Client: The target is a PKD domain-containing protein from Methanosarcina: MTVKNAAGSNTVTKTEYIKIITKPVANFTSSVTSGKAPLNVKFTDTSTGTASSWIWNFGDGSKSFVENPTHKYSKAGTYTVNLTVKNASGSNTVTKTDYIKVVTKTVA

The starting nanobody, numbered sequentially along its chain, is: QVQLVESGGGLVQPGGSLRLSCVASGFTISSDPDYDVGWFRQAPGKEREGLSLIDSRTGIPTSYSDSVKGRFTISRDNAKNTVYLQMNSLKPEDTAVYYCVAVKTLPGDFEFYWGQGTQVTVSS

Co-folded model of the target and the binder:
């Protein structure tokens, strides 16, 4: 804080401080990574850098912009999941290739 | 040009209901895979909060924000190119400007196209 001469700085005011926002770093975890169809997976955002918005791609054509979504995988398959997070300074994406493995229900 | 026009806001008492509408133009909500439509809100002095998103291909809503789950329902009418937000059991903390948002997916990023917003006030 710089103090001017008495006439100029008598009214040193900190009415607003500048928020310094760094670009976020995307990351996530999940409740499980495999199971039988249909599989419900709880995803948890573990990103740093104070994100204000989120886009999930679950690899089965579905998306979400909820921070911590629960997603149901209805079909057997292996799914790549990504999370893109964004704040005023920018965006960042994490991709976990072949992250969710859903197998067919046993028919017997 | 992508445009979103919200309507249906207003003053309502606690426990009441409202239905918001969002008419889209410049894209087709049911067939343009680049654009998914959802709702955000911003309460006074708060950050914007994402509520729910409709998948453009399937028309199936994604998970709702915990703050509205069980009370709010997103839907769409493909013939009218319109997305709705049915808000039930409204509380004072639901007071906010509600924005319709089209989310365009980009490589490694996304862009939001915002409507003008509609005010919802929940007060005795």
């Amino acid at each position: 804080m710089t103090v001017k001469n008495a006439a100029g700085s008598n009214t040193v005011t900190k009415t607003e401080y500048i928020k310094i926002i760094t670009k976020p770093v995307a990351n996530f975890t999940s409740s499980v990574t495999s199971g039988k169809a249909p599989l419900n997976v709880k995803f948890t955002d573990t990103s740093t850098g104070t994100a204000s918005s989120w886009i999930w791609n679950f690899g089965d054509g579905s998306k979400s912009f909820v921070e911590n979504p629960t997603h149901k995988y209805s079909k057997a398959g292996t799914y790549t999941v990504n999370l893109t997070v964004k704040n005023a300074s920018g965006s960042n994406t994490v991709t976990k290739t072949d992250y969710i493995k859903v197998v067919t229900k046993t028919v017997a | 040009q992508v445009q979103l026009v919200e309507s249906g806001g207003g003053l309502v008492q606690p426990g009441g209901s409202l239905r918001l509408s969002c008419v889209a133009s410049g894209f087709t909500i049911s067939s343009d895979p680049d654009y998914d439509v959802g709702w955000f809100r911003q309460a006074p002095g708060k950050e914007r909060e994402g509520l729910s998103l409709i998948d453009s291909r399937t028309g199936i809503p994604t998970s709702y924000s915990d703050s509205v789950k069980g009370r709010f329902t997103i839907s769409r009418d493909n013939a009218k190119n319109t997305v709705y937000l049915q808000m039930n059991s409204l509380k004072p903390e639901d007071t906010a400007v509600y924005y319709c948002v089209a989310v365009k997916t980009l490589p490694g990023d996304f862009e939001f196209y915002w409507g003008q917003g509609t005010q919802v006030t929940v007060s005795s």

Consultant: Every structure and outcome here is a computed view of the interface, not a laboratory measurement.

Client: If we swap in Leu53Lys/Asp109Asn, does the binder hold on any differently?

Consultant: Yes, its predicted hold weakens, and no reliable pose emerges. In the parent sequence, our best so far, Leu53 rests against target Lys63, Ser64 and Phe65, while Asp109 forms a salt bridge with target Lys86. Adding positive charge near one lysine or removing negative charge from the other could each hurt.

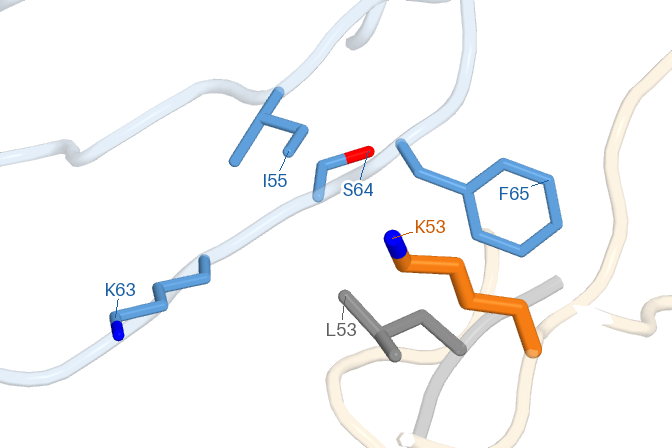
Leu53Lys, with the old side chain gray, the new one orange, and target residues including Lys63 and Phe65 blue. Each close-up shows one of several predicted models, with close polar atoms joined by dashes; some don't hold up in repeat predictions, and the text doesn't count them.

Client: If we make Asp55Ser/Val103Gln, do we lose affinity?

Consultant: No, predicted affinity is about the same, so the parent sequence stays. Ser55 gives up faint contacts with the target's Gly61–Lys63 stretch. Gln103 still meets target Ile55 but leaves Phe65, which binder Phe112 now reaches.

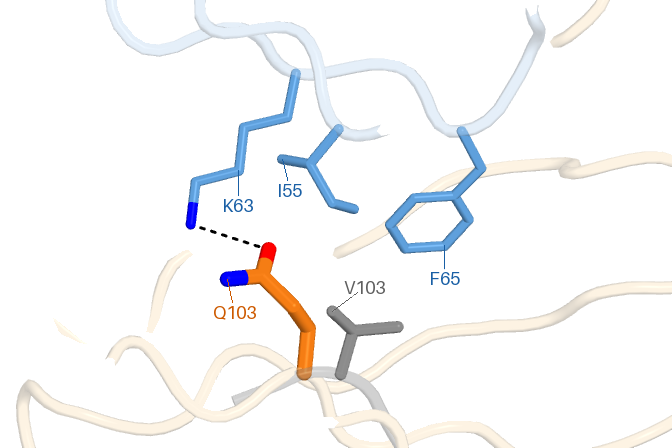
Val103Gln beside target Ile55, Lys63 and Phe65.

Client: Following Asp55His/Val103Trp, how does binding compare with the parent sequence?

Consultant: It is predicted to be worse, with no dependable placement. Tryptophan may be too bulky for valine's spot against target Ile55 and Phe65, though the histidine could contribute.

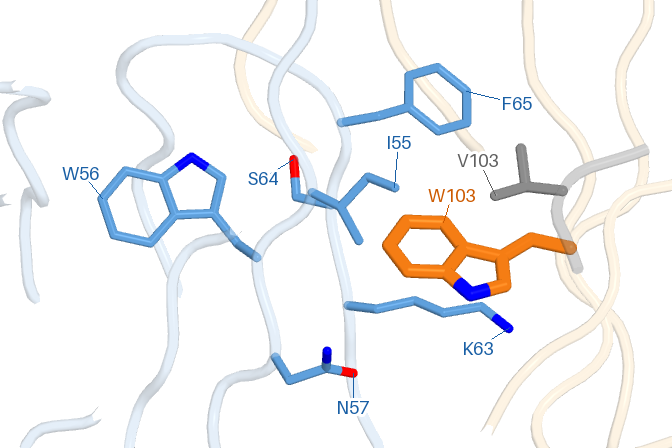
Val103Trp among target residues including Ile55, Asn57 and Phe65.

Client: Does the Gly38Lys/Leu53Phe variant lose affinity?

Consultant: Yes, predicted affinity drops, and the pose becomes uncertain. Binder Gly38 grazes target Phe65 and Leu53 lies against it, so enlarging both may crowd that ring.

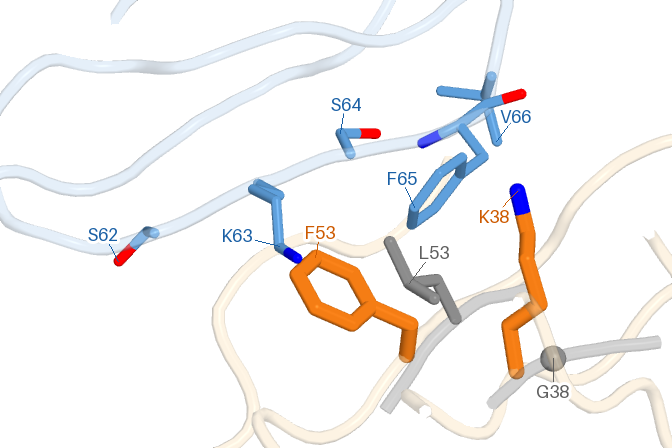
Gly38Lys/Leu53Phe with the target stretch from Ser62 to Val66.

Client: With Val103Ala, does the binder hold on any differently?

Consultant: Yes, it is predicted to hold better, and becomes the parent sequence. This CDR3 residue now only brushes target Ile55 and Phe65, while binder Phe112 settles against Phe65. That new contact also appears in round two without a gain, so relief of crowding may be the better explanation.

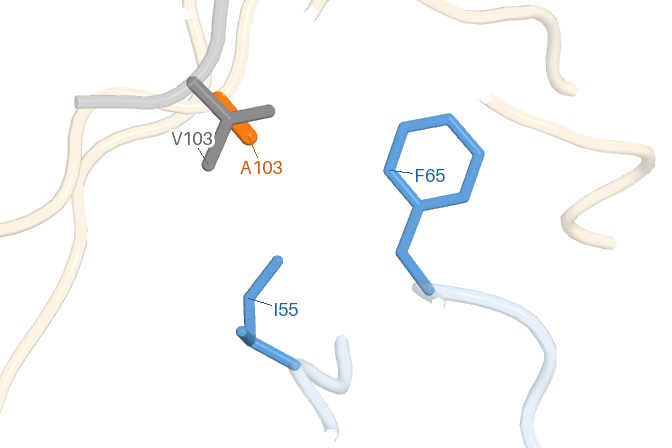
Val103Ala beside target Ile55 and Phe65.

Client: If we make Ile29Val, do we lose affinity?

Consultant: No, modelled affinity is kept. Neither side chain at this CDR1 position engages the target consistently, and the substitution is not carried forward.

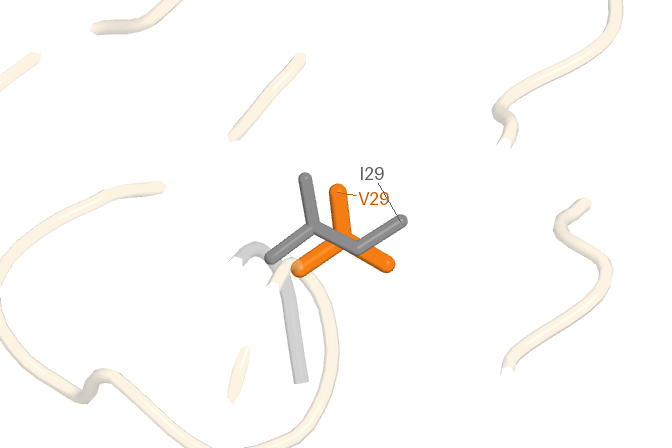
Ile29Val, with no target residue near enough to draw.

Client: Following Gly38Val/Asp55Tyr, how does binding compare?

Consultant: It is predicted to be far worse, without a trustworthy pose. Both substitutions add bulk where the binder only skims the target, at Phe65 and Gly61 respectively, so either could obstruct the fit.

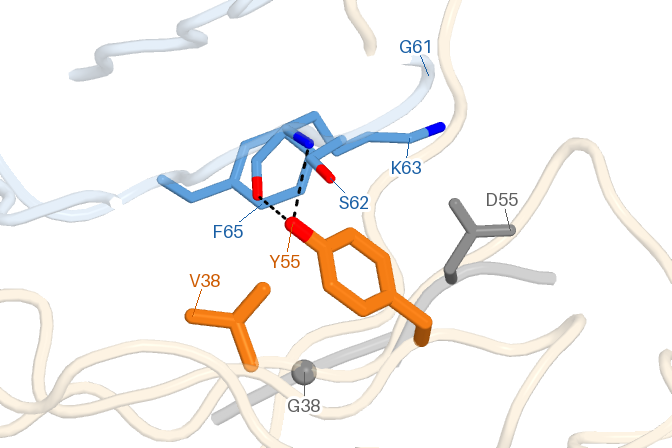
Gly38Val/Asp55Tyr near target Gly61, Ser62, Lys63 and Phe65.

Client: Does Thr28Ser lose affinity?

Consultant: No, predicted affinity is preserved. This CDR1 residue has no lasting target contact with or without its methyl group, and the parent sequence stands.

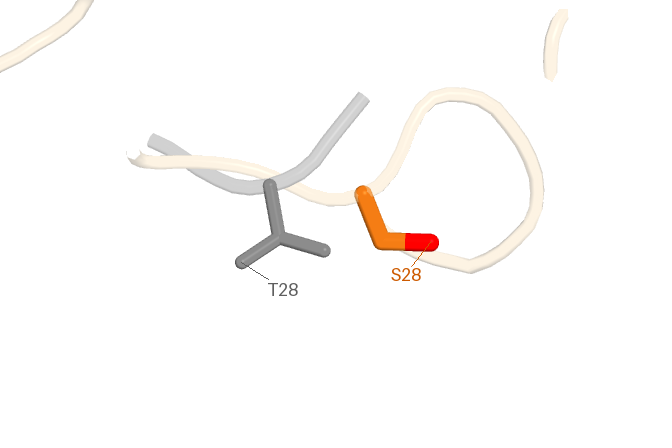
Thr28Ser, with no target residue in drawing range.

Client: If we swap in Lys104Arg, does the hold change?

Consultant: Not really; the prediction is much as before. Although it lies in CDR3, neither positive side chain steadily touches the target. Lysine stays.

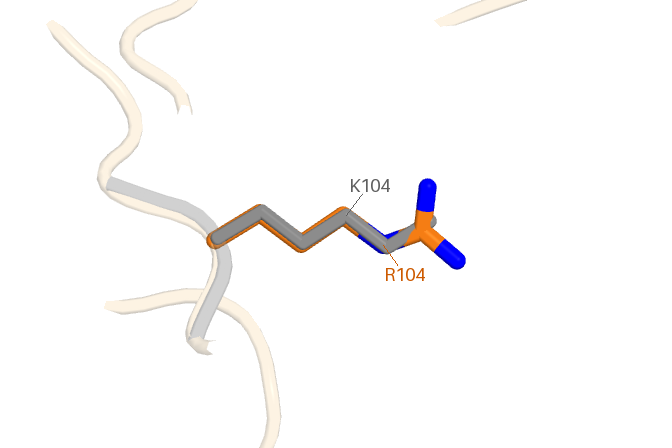
Lys104Arg, with no target residue close enough to show.

Client: If we make Gly38Ile/Gly108Ser, do we lose affinity?

Consultant: Yes, predicted affinity falls sharply, and no clear pose remains. Binder Gly38 sits by target Phe65, and Gly108 hydrogen-bonds through its backbone to target Thr93. Either site may depend on glycine's small size or flexibility.

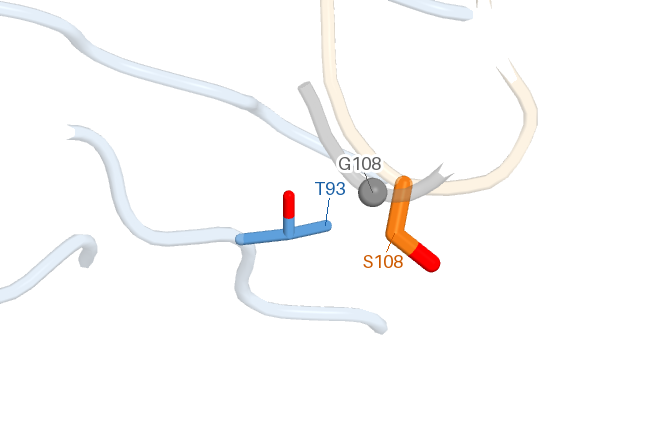
Gly108Ser beside target Thr93.

Client: Following Leu53Trp, how does the binder compare?

Consultant: It is expected to bind worse, and cannot be placed reliably. Leucine in this CDR2 position fits against target Ser64 and Phe65. Tryptophan is also hydrophobic, so its size or shape is the likely problem.

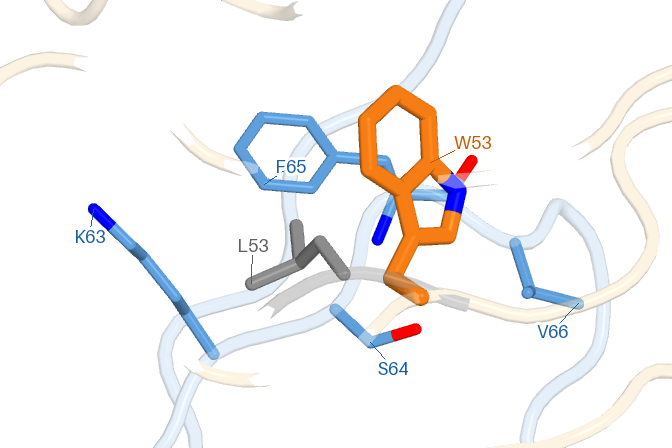
Leu53Trp with target Lys63, Ser64, Phe65 and Val66.

Client: Does the Asp55Leu/Thr58Gly variant lose affinity?

Consultant: No, it gains a great deal in the prediction and becomes the parent sequence. Where Asp55 only grazes target Gly61, Leu55 lies against target Ser62 and Lys63, plausibly suiting the lysine's hydrocarbon stem. Binder residue 58 has no stable contact either way, but glycine might reshape CDR2, so the credit belongs to the pair.

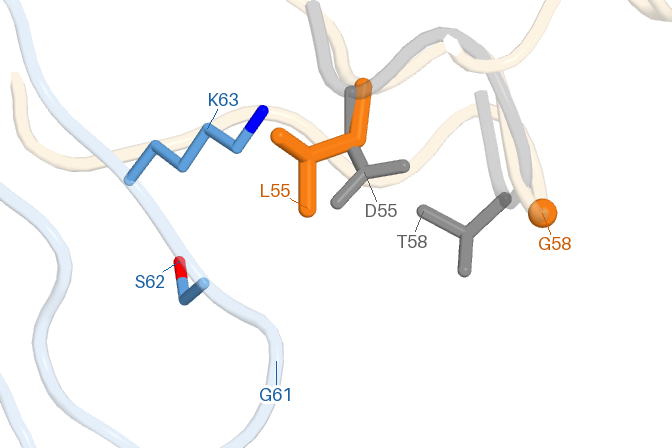
Asp55Leu/Thr58Gly near target Gly61, Ser62 and Lys63.

Client: If we swap in Phe110Glu/Phe112Asp, is the hold any different?

Consultant: Yes, the modelled hold is far weaker, with no settled pose. Binder Phe110 covers target Ser53, Trp54, Ile55, Thr84 and Lys86, while Phe112 covers target Ser53, Ile55 and Phe65. Carboxylates probably cannot replace that broad aromatic packing, and they are costly to bury.

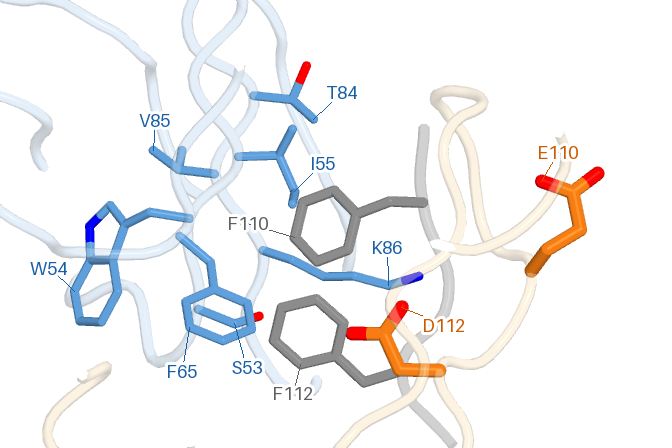
Phe110Glu/Phe112Asp laid onto the earlier design's pose, with target residues including Ile55, Phe65 and Lys86.

Client: If we make Leu55Phe/Gly108Asn, do we lose affinity?

Consultant: Yes, computed affinity falls steeply. Phe55 keeps leucine's contacts with target Ser62 and Lys63, and binder residue 108 goes from light touches to a backbone hydrogen bond with target Ser91. These contacts do not explain the loss.

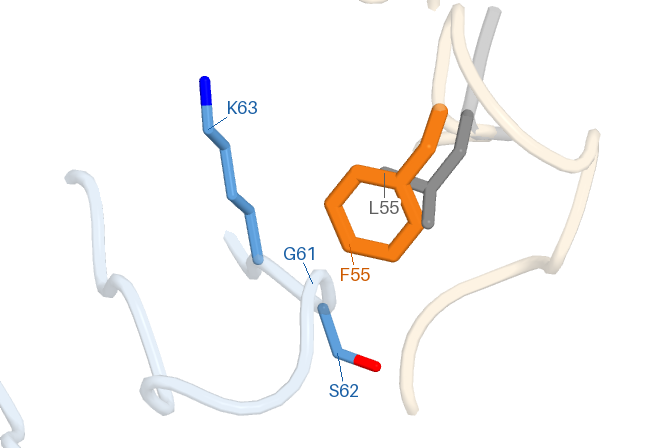
Leu55Phe beside target Gly61, Ser62 and Lys63.

Client: Following Gly38Ile alone, how does binding compare?

Consultant: It is predicted to be far worse. Isoleucine presses on target Phe65, and the pose shifts. Binder Leu53 gains target Lys63, but Phe40 leaves target Phe65, Thr62 stops packing against target Lys63, and Ser63 loses its hydrogen bond to the target's Thr70 backbone. Glycine apparently leaves room for Phe65, which fits the losses in every round that replaces it.

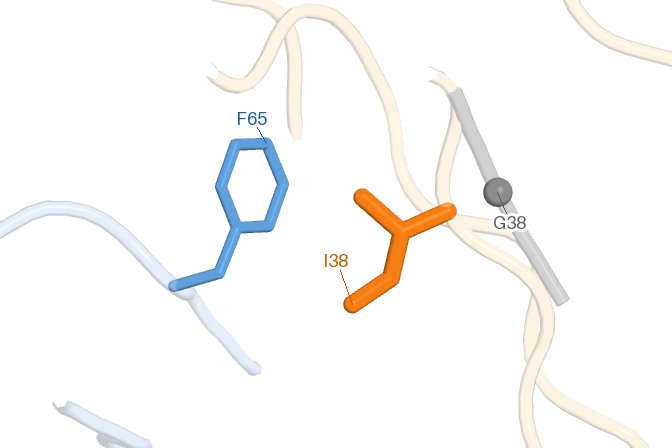
Gly38Ile beside target Phe65, with the old binder laid onto the new pose.

Client: Does Leu55Asp/Ala103Val lose affinity?

Consultant: Yes, predicted affinity declines with these two reversions. Asp55 gives up the packing against target Ser62 and Lys63. Val103 regains target Ile55 and Phe65, but binder Val101 loses Phe65 and binder Ser65 loses target Val66, despite some new contacts elsewhere. Gly58 remains, so it does not sustain the parent sequence's advantage alone.

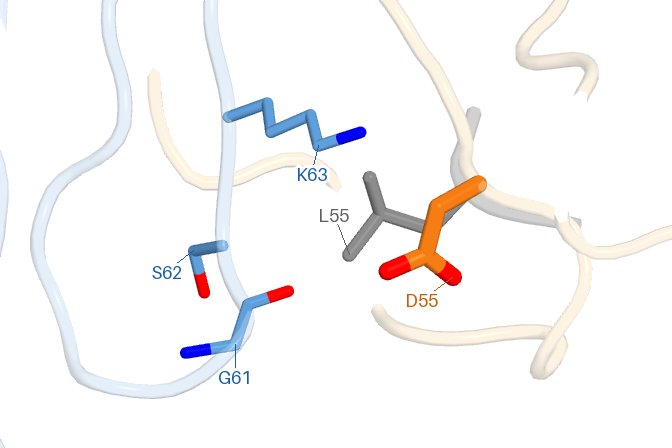
Leu55Asp near target Gly61, Ser62 and Lys63.

Client: If we swap in Thr105Glu, does the binder hold on any differently?

Consultant: Yes, it is predicted to hold far better, and becomes the parent sequence. Threonine hydrogen-bonds to target Lys63, whereas glutamate forms a salt bridge with it and a hydrogen bond to target Asn57. Added charge and reach probably explain the gain. Other contacts rearrange too: binder Phe40 takes over target Ser53 and Trp54 from Phe110.

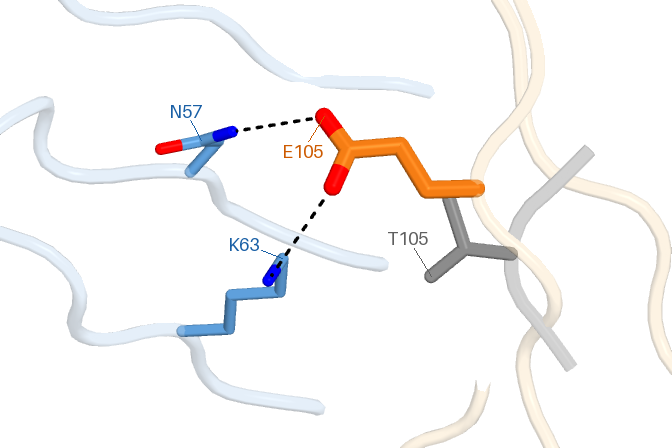
Thr105Glu with target Asn57 and Lys63.

Client: Which design is best overall?

Consultant: The one carrying Asp55Leu/Thr58Gly/Val103Ala/Thr105Glu, which has a confidently modelled interface and is predicted to bind far better than the start: QVQLVESGGGLVQPGGSLRLSCVASGFTISSDPDYDVGWFRQAPGKEREGLSLILSRGGIPTSYSDSVKGRFTISRDNAKNTVYLQMNSLKPEDTAVYYCVAAKELPGDFEFYWGQGTQVTVSS

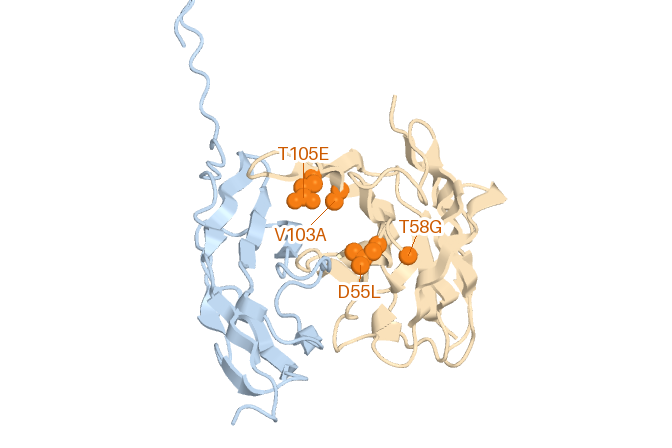
The final complex, with the target pale blue, the binder pale orange and side chains that differ from the start as orange spheres.

Client: What does this target want from a binder?

Consultant: The predictions favor surrounding target Lys63 with both charge and packing: acidic binder residues at 36 and 105, and leucines at 53 and 55, the latter introduced together with Gly58. Binder Asp109 and Asp66 pair with two more target lysines, Lys86 and Lys42.

Around target Ile55 and Phe65, they favor the binder's aromatic Phe40, Phe110 and Phe112, with small residues nearby: glycine at 38 and alanine at 103. Conservative changes at binder positions 28, 29 and 104 make little difference.

They argue against enlarging binder Gly38 or putting tryptophan at 53. From paired substitutions only, they also discourage acids at 110 and 112, aromatic rings at 55, and replacing Gly108.